User: What surface does this nanobody cover on its target, a sensory box sensor histidine kinase/response regulator from Sagittula, or possibly one domain of it?

Target: MPDKRVLIVDDNADLARLMAEICRVLGHDALVAQDLNSGLEALTAGPRVALTLVDVSLPGGRNGFDFVDQARAIQPDLVYALMSGLGSSAERPAHHEDTTVLQKPIPMDQLKAILGGLKKAP

Starting nanobody: QVQLQESGGGLVQAGGSLRLSCAASGRGYRIKAMGWYRQAPGKERELVATIDDNGDTLYADSVRGRFTIARDNAKNTVYLQMNSLNPEDTAVYYCNALMLSRRRRGYHSYWGQGTQVTVSS

Computed backbone of the complex, before any changes:
């Protein structure tokens, strides 16, 4: 199966580019967006995105929970993982009460497992 | 709701053995990987061993040949057999489960509360 594309949404441009390069080394094309609106544009503007890795803290008072809700409204089969830096306290909507957030930096073995799941679909 | 139940830590003499277990539960999730990390005083948390849903394992170099990870798929339980323990293995060991929610399609990472392993000389 061809490798599937990853969308990274993080306002820390250097960290996001590093994560994108790690995805590419592991065999996955990757895009970077730095805010909620540009992330949503990336979902609809180019090749299909299979996975989004999104920071819970986004510019302009936006957050990753809102991003995944809107992104999945556009693409219901989108798989996501939420990320957070140490000590982040983004308010969690009630329907995300049981959503966990992966602490940055994401351990390499977990990133490999997440990306490996993309190669198994369909 | 996901729950992780850890057991098996304790105090042991150098050269001895311990077996850790971690049982994961949670309807509507697919377990993608499980394993253990450890954190010694003054050190960062480090990978010890993991096993993914294909049965592929990964070990830290410092434990290879001494520790064995295995999974009982029927019980969603992972075991870490720790042999030939030495004082440098003293740490808090944390179970981790990486899961994919089938309906919500989100990845989730869950950590156990940690169990102390102390190896005395």
């Amino acid at each position: 199966m061809p490798d599937k594309r990853v969308l990274i949404v993080d306002d820390n441009a250097d960290l996001a580019r590093l994560m994108a390069e790690i995805c590419r080394v592991l065999g996955h094309d990757a895009l970077v967006a730095q805010d909620l609106n540009s992330g949503l544009e990336a979902l609809t503007a180019g090749p299909r995105v299979a996975l989004t890795l999104v920071d819970v803290s986004l510019p302009g008072g936006r957050n990753g929970f809102d991003f995944v809700d809107q992104a999945r409204a556009i693409q219901p089969d989108l798989v996501y993982a939420l990320m957070s830096g140490l000590g982040s306290s983004a308010e969690r909507p009630a329907h995300h009460e049981d959503t966990t957030v992966l602490q940055k930096p994401i351990p390499m073995d977990q990133l490999k497992a997440i990306l490996g799941g993309l190669k198994k679909a369909p | 709701q996901v729950q992780l139940q850890e057991s098996g830590g304790g105090l042991v003499q150098a050269g001895g053995s311990l077996r850790l277990s971690c049982a994961a539960s949670g309807r509507g999730y697919r377990i993608k990987a499980m394993g253990w990390y450890r954190q010694a005083p003054g050190k960062e948390r480090e990978l010890v061993a993991t096993i993914d849903d294909n049965g592929d394992t990964l070990y830290a170099d410092s434990v290879r040949g001494r520790f064995t990870i295995a999974r009982d798929n029927a019980k969603n339980t992972v075991y870490l057999q720790m042999n030939s323990l030495n004082p440098e293995d003293t740490a808090v060991y944390y179970c981790n489960a990486l899961m994919l929610s089938r309906r919500r399609r989100g990845y989730h990472s869950y950590w156990g509360q940690g169990t102390q392993v102390t190896v005395s000389s």

Model: It covers a strand around Val79 and Tyr80, a loop around Thr100, and the helix from Asp109 toward Lys120. CDR3 lies along the strand and loop, while CDR2 faces the helix and the tail beyond it. Numbering is sequential along each chain, not by an antibody scheme. All structures and effects on binding here come from prediction, not laboratory tests.

User: Each variant changes the nanobody's parent, the best design so far. After leucine 100 to isoleucine, does predicted binding go down?

Model: Yes, it goes down. Both side chains only graze the target's Val79, so the contacts don't explain the drop. The parent stays.

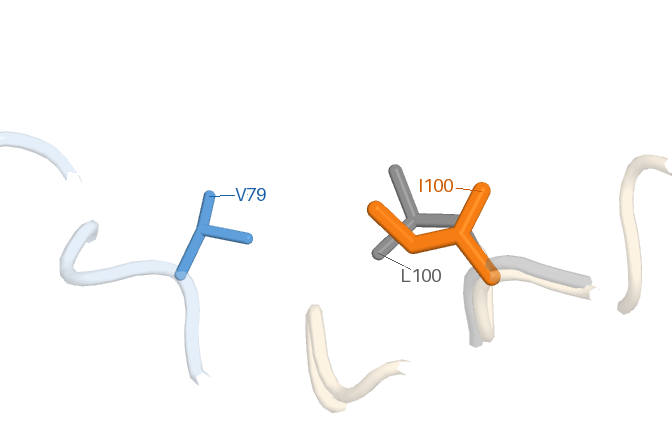
Leucine 100 to isoleucine beside the target's Val79, with the old side chain gray, the new one orange and target residues blue. Only one of the repeated predictions is pictured each time, with dashes for its possible hydrogen bonds; only those that persist from model to model count as bonds in the text.

User: Is the variant with arginine 103 to glutamate, histidine 108 to glutamine and serine 109 to asparagine a stronger binder?

Model: No, it is predicted to be weaker, with no reliable pose. In the parent, Arg103 brushes the target's Arg72, while His108 and Ser109 hydrogen-bond to its Thr100 and rest against Thr99 and Leu102, respectively. Disturbing that CDR3 stretch may be costly, but the changes can't be separated.

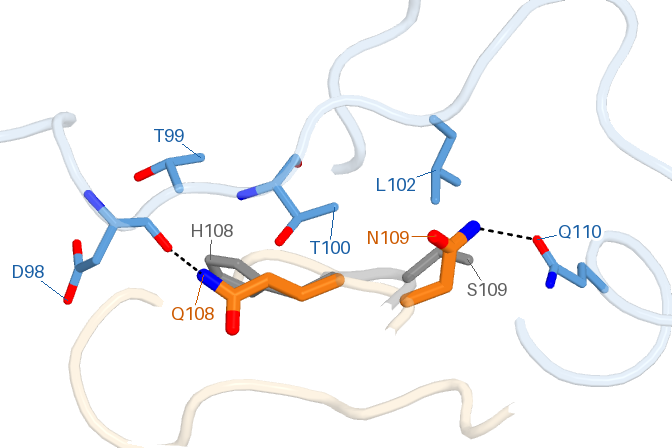
Histidine 108 to glutamine and serine 109 to asparagine, near the target's Thr99, Thr100 and Leu102.

User: How would you categorise asparagine 96 to serine, arginine 105 to tyrosine and histidine 108 to asparagine, taken together?

Model: Strongly affinity-reducing, by prediction. The parent's Asn96 hydrogen-bonds to the target's Gln110, Arg105 to the backbone of Asp77 and Tyr80, and His108 to that of Thr100. Helix, strand and loop contacts are all at stake, and without a dependable pose none can be singled out.

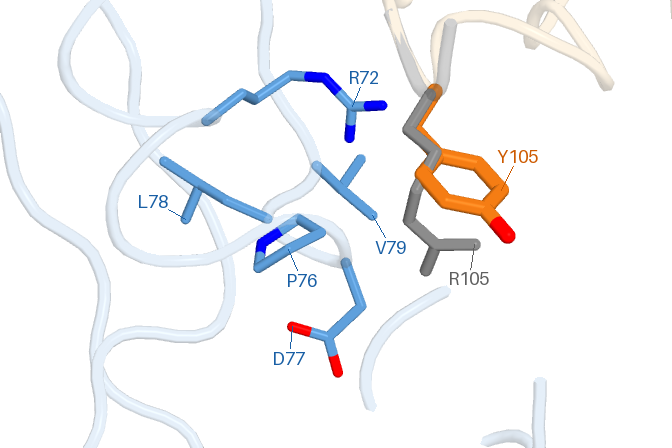
Arginine 105 to tyrosine, near the target's Asp77, Leu78 and Val79.

User: Do asparagine 54 to glutamate, leucine 58 to arginine and arginine 104 to lysine make the binder less effective?

Model: Yes, much less effective in the prediction, with an uncertain pose. The parent's Asn54 hydrogen-bonds to the target's Lys120, Leu58 skims Asp109, and Arg104 forms a salt bridge with Asp98. The new charges all look complementary, but that evidently isn't enough.

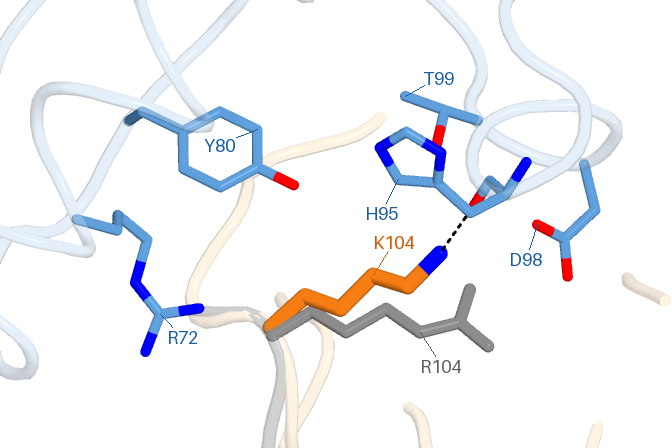
Arginine 104 to lysine, near the target's Arg72, Tyr80 and Asp98.

User: Does binding fall after arginine 30 to lysine, aspartate 53 to asparagine, leucine 58 to glutamine and tyrosine 107 to histidine?

Model: Yes, predicted binding falls sharply, and no trustworthy pose emerges. The parent's Arg30 and Asp53 sit by the target's Lys120, and Asn53 cannot keep the latter's salt bridge. Tyr107 lies against the target's Val79, Ala81 and Ile114, a nonpolar patch that may suit histidine poorly. Either could contribute.

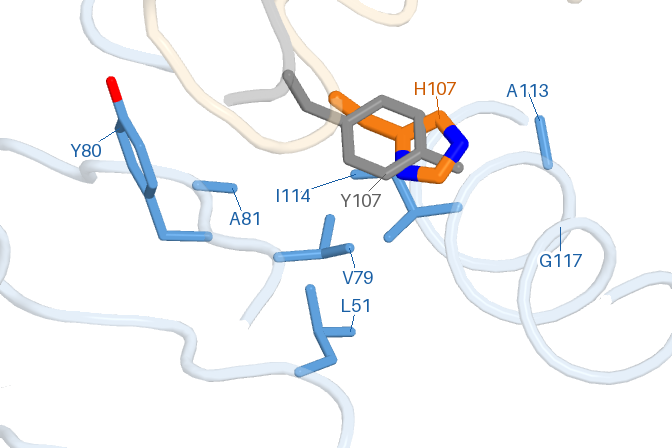
Tyrosine 107 to histidine, laid onto the parent's pose, near the target's Val79, Ala81 and Ile114.

User: Is the variant with only serine 109 to asparagine a stronger binder?

Model: No, it is modelled as far weaker, without a settled pose. Ser109 bonds to the target's Thr100 through its backbone and touches Leu102. Any replacement keeps those backbone atoms, so a larger polar group beside the leucine may be the problem. This change could also account for the earlier loss that included it.

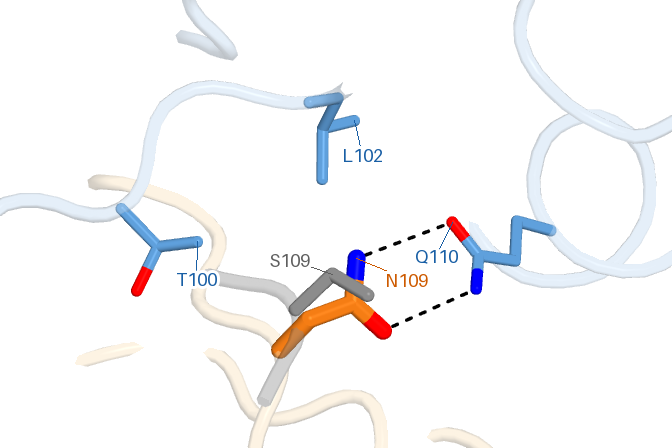
Serine 109 to asparagine, near the target's Thr100, Leu102 and Gln110.

User: Is leucine 100 to threonine affinity-enhancing, reducing or neutral?

Model: Affinity-reducing by a large predicted margin, and the pose is uncertain. The binder's Leu100 hardly meets the target's Val79. Threonine and isoleucine both branch close to the backbone, so perhaps both disturb the shape of CDR3.

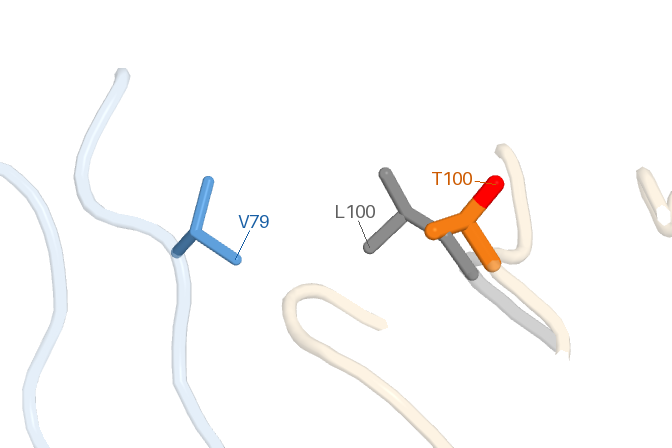
Leucine 100 to threonine, laid onto the parent's pose, beside the target's Val79.

User: Do leucine 98 to threonine, glycine 106 to phenylalanine, histidine 108 to lysine and tyrosine 110 to lysine leave it less effective?

Model: Yes, the model makes it far less effective and cannot place it reliably. The parent's Leu98 packs against the target's Gln110 and Ile114, His108 and Tyr110 rest on Thr100, and Gly106 passes Tyr80. Lost packing or added bulk could each be responsible.

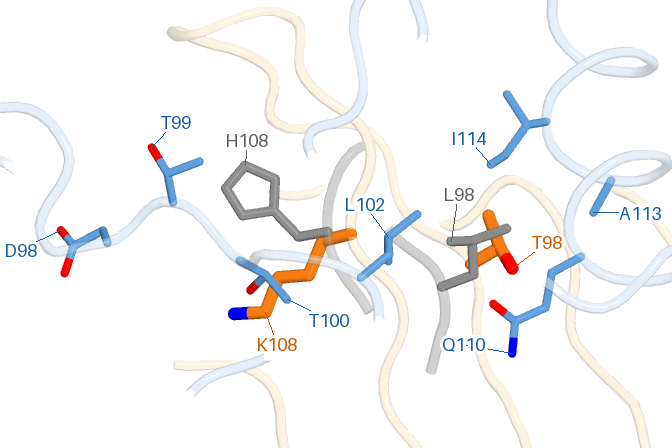
Histidine 108 to lysine and leucine 98 to threonine, near the target's Thr100, Gln110 and Ile114.

User: With asparagine 96 to serine alone, does binding go down?

Model: Yes, it is predicted to go down, with no firm pose. The shorter serine may not reach the target's Gln110 as Asn96 does, though it could also support the CDR3 loop differently.

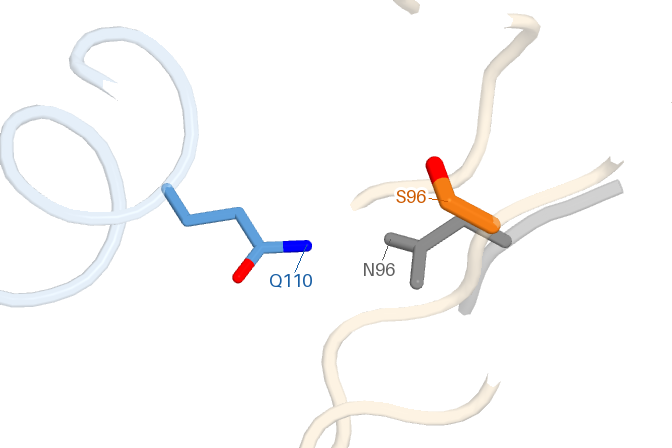
Asparagine 96 to serine, beside the target's Gln110.

User: Do arginine 30 to histidine, aspartate 53 to asparagine and arginine 104 to isoleucine give a stronger binder?

Model: No, a much weaker one by prediction, again with an unreliable pose. Replacing Arg30 should ease repulsion from the target's Lys120, but the other changes remove the charges that pair with its Lys120 and Asp98. The starting design is still the parent.

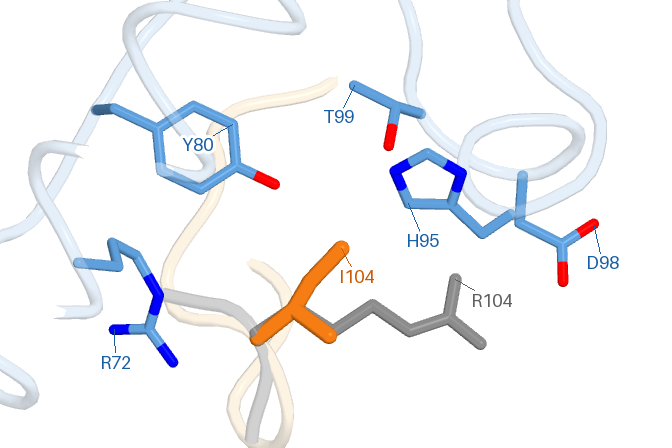
Arginine 104 to isoleucine, near the target's Arg72, Tyr80 and Asp98.

User: How do you categorise arginine 102 to leucine, arginine 104 to serine, arginine 105 to asparagine and tyrosine 107 to phenylalanine?

Model: Affinity-enhancing in the prediction, so this becomes the parent. Phe107 gives up tyrosine's hydrogen bond to the target's Ile114 backbone but adds Leu51 to its nonpolar contacts. Asn105 lets go of the target's Asp77 while keeping Val79 and the backbone pairing with Tyr80. Ser104 trades the Asp98 salt bridge for a backbone hydrogen bond to the target's Arg72, and position 102 has no steady contact either way.

Elsewhere, the binder's Arg30 and Asp53 both lose touch with Lys120, so neither starting salt bridge appears essential. Better nonpolar packing may help, but the credit belongs to the set.

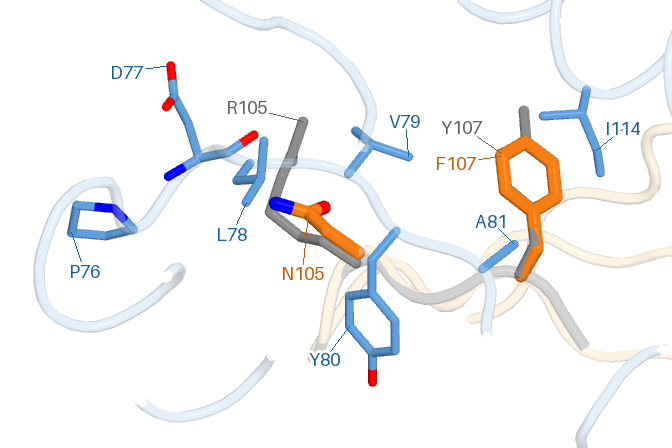
Tyrosine 107 to phenylalanine and arginine 105 to asparagine, near the target's Val79, Tyr80, Ala81 and Ile114.

User: Do tyrosine 29 to phenylalanine, histidine 108 to asparagine and serine 109 to leucine make it less effective?

Model: No, it is predicted to be more effective, and all three carry forward. Asn108 keeps the bond to the target's Thr100 backbone and adds one to its side chain, while leaving Thr99. Leu109 retains the backbone bond to Thr100 and packs against the target's Leu102, which plausibly suits leucine better than asparagine. Position 29 stays without steady contact.

The binder's Leu58 loses its packing on Asp109, and Asn96 its bond to Gln110, so that bond may not explain the earlier loss with Ser96.

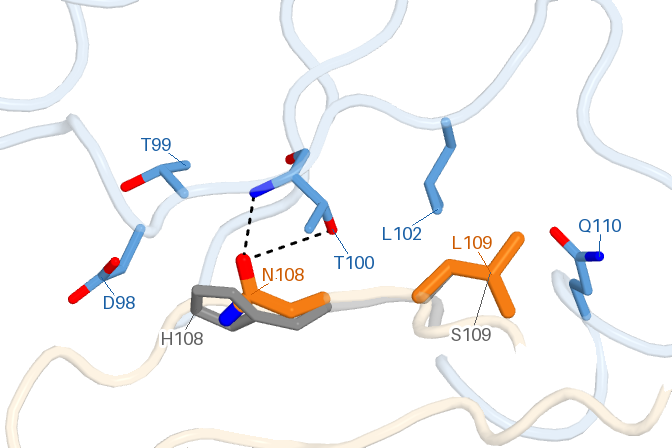
Histidine 108 to asparagine and serine 109 to leucine, near the target's Thr99, Thr100 and Leu102.

User: Does binding drop after threonine 50 to serine, leucine 58 to valine, serine 104 to asparagine and glycine 106 to asparagine?

Model: No, predicted binding stays about level, so the parent is kept. Ser50, Val58 and the unchanged Leu47 settle against the target's Asp109, and Asn106 against Tyr80. Asn104 keeps the backbone bond to the target's Arg72 but loses serine's bond to Tyr80. The extra contacts bring no net gain.

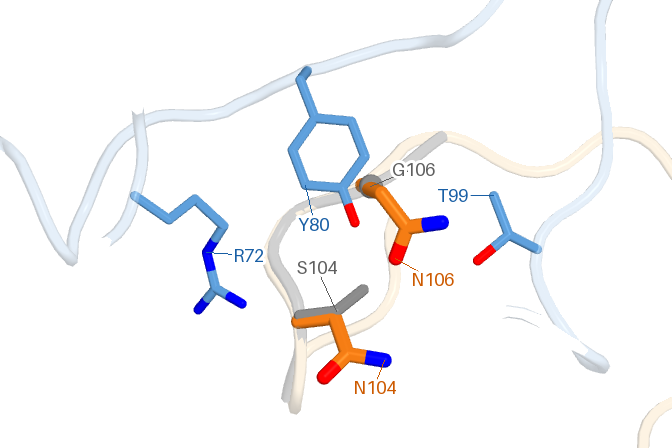
Serine 104 to asparagine and glycine 106 to asparagine, near the target's Arg72 and Tyr80.

User: Is the lysine 32 to phenylalanine variant a stronger binder?

Model: Yes, it is computed to be stronger and becomes the parent. Lys32 in CDR1 only brushes the target's Ala113 and Gly117, whereas Phe32 packs against Ile114, Gly117 and Leu118. Glycine leaves room on the helix, probably letting the ring cover its nonpolar neighbours. The binder's Arg30 also gains a hydrogen bond to the Gly117 backbone, Asp52 meets Ala113, and Asp53 bonds to Lys120 through its backbone, although Ser104 loses its bond to Tyr80.

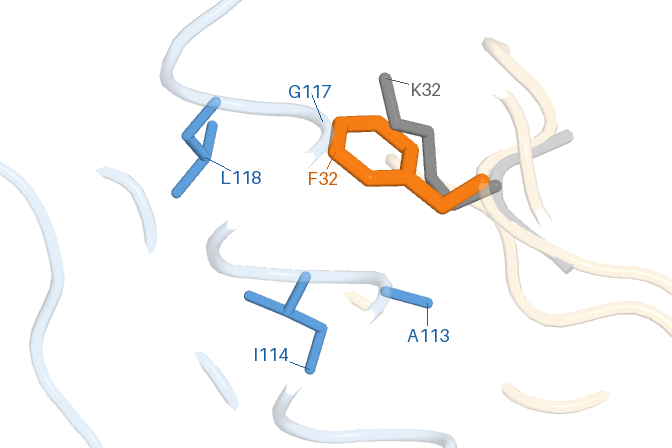
Lysine 32 to phenylalanine, near the target's Ile114, Gly117 and Leu118.

User: Is serine 104 to aspartate affinity-enhancing, reducing or neutral?

Model: About neutral, by prediction, so serine stays. Asp104 keeps the backbone bond to the target's Arg72 and adds packing and a hydrogen bond with Tyr80. The cost of stripping water from a charged group may offset these.

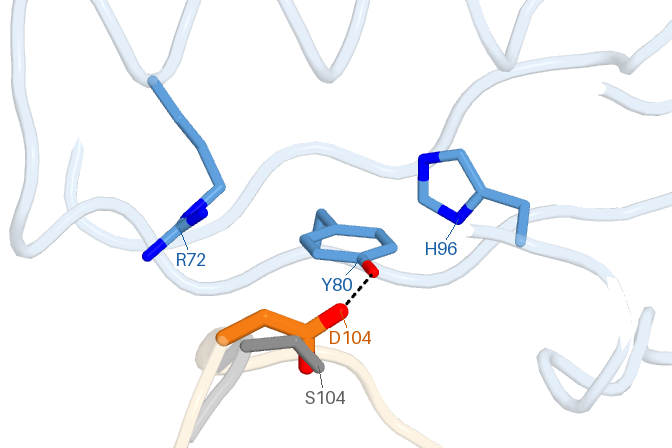
Serine 104 to aspartate, near the target's Arg72 and Tyr80.

User: Which design is best overall, and what does this target want?

Model: The best carries Phe29, Phe32, Leu102, Ser104, Asn105, Phe107, Asn108 and Leu109. It is predicted to bind far better than the start, with a confidently modelled interface.

Its sequence: QVQLQESGGGLVQAGGSLRLSCAASGRGFRIFAMGWYRQAPGKERELVATIDDNGDTLYADSVRGRFTIARDNAKNTVYLQMNSLNPEDTAVYYCNALMLSLRSNGFNLYWGQGTQVTVSS

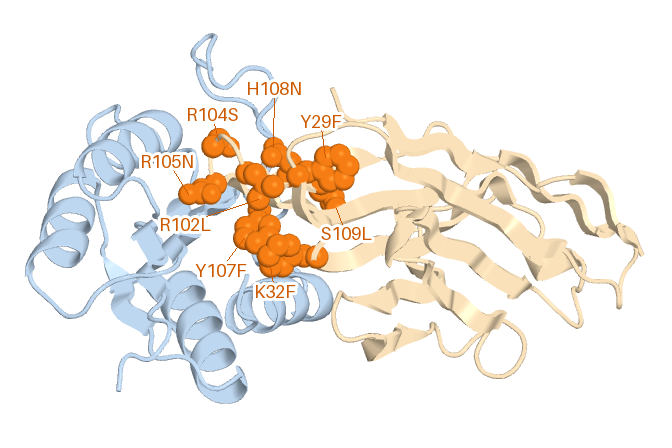
The whole final complex, with the target pale blue, the binder pale orange and side chains that differ from the start as orange spheres.

The predictions favor nonpolar side chains over the target's Leu51, Val79, Ala81, Leu102, Ile114 and Leu118, supplied by the binder's Phe32, Leu98, Phe107 and Leu109. Of those, only Phe32 has a gain shown on its own. They also favor CDR3 backbone bonds to the target's Tyr80 and Thr100, with the binder's Asn108 matching the threonine. In CDR2, Asp52 and Asp56 pair with the target's Lys112, and Asp53 and Asn54 with Lys120. The binder's position 104 accepts a small polar or acidic residue.

In the binder, the predictions argue against isoleucine or threonine at 100, serine at 96, asparagine at 109, and leaving a lysine at 32 facing the target's nonpolar helix surface.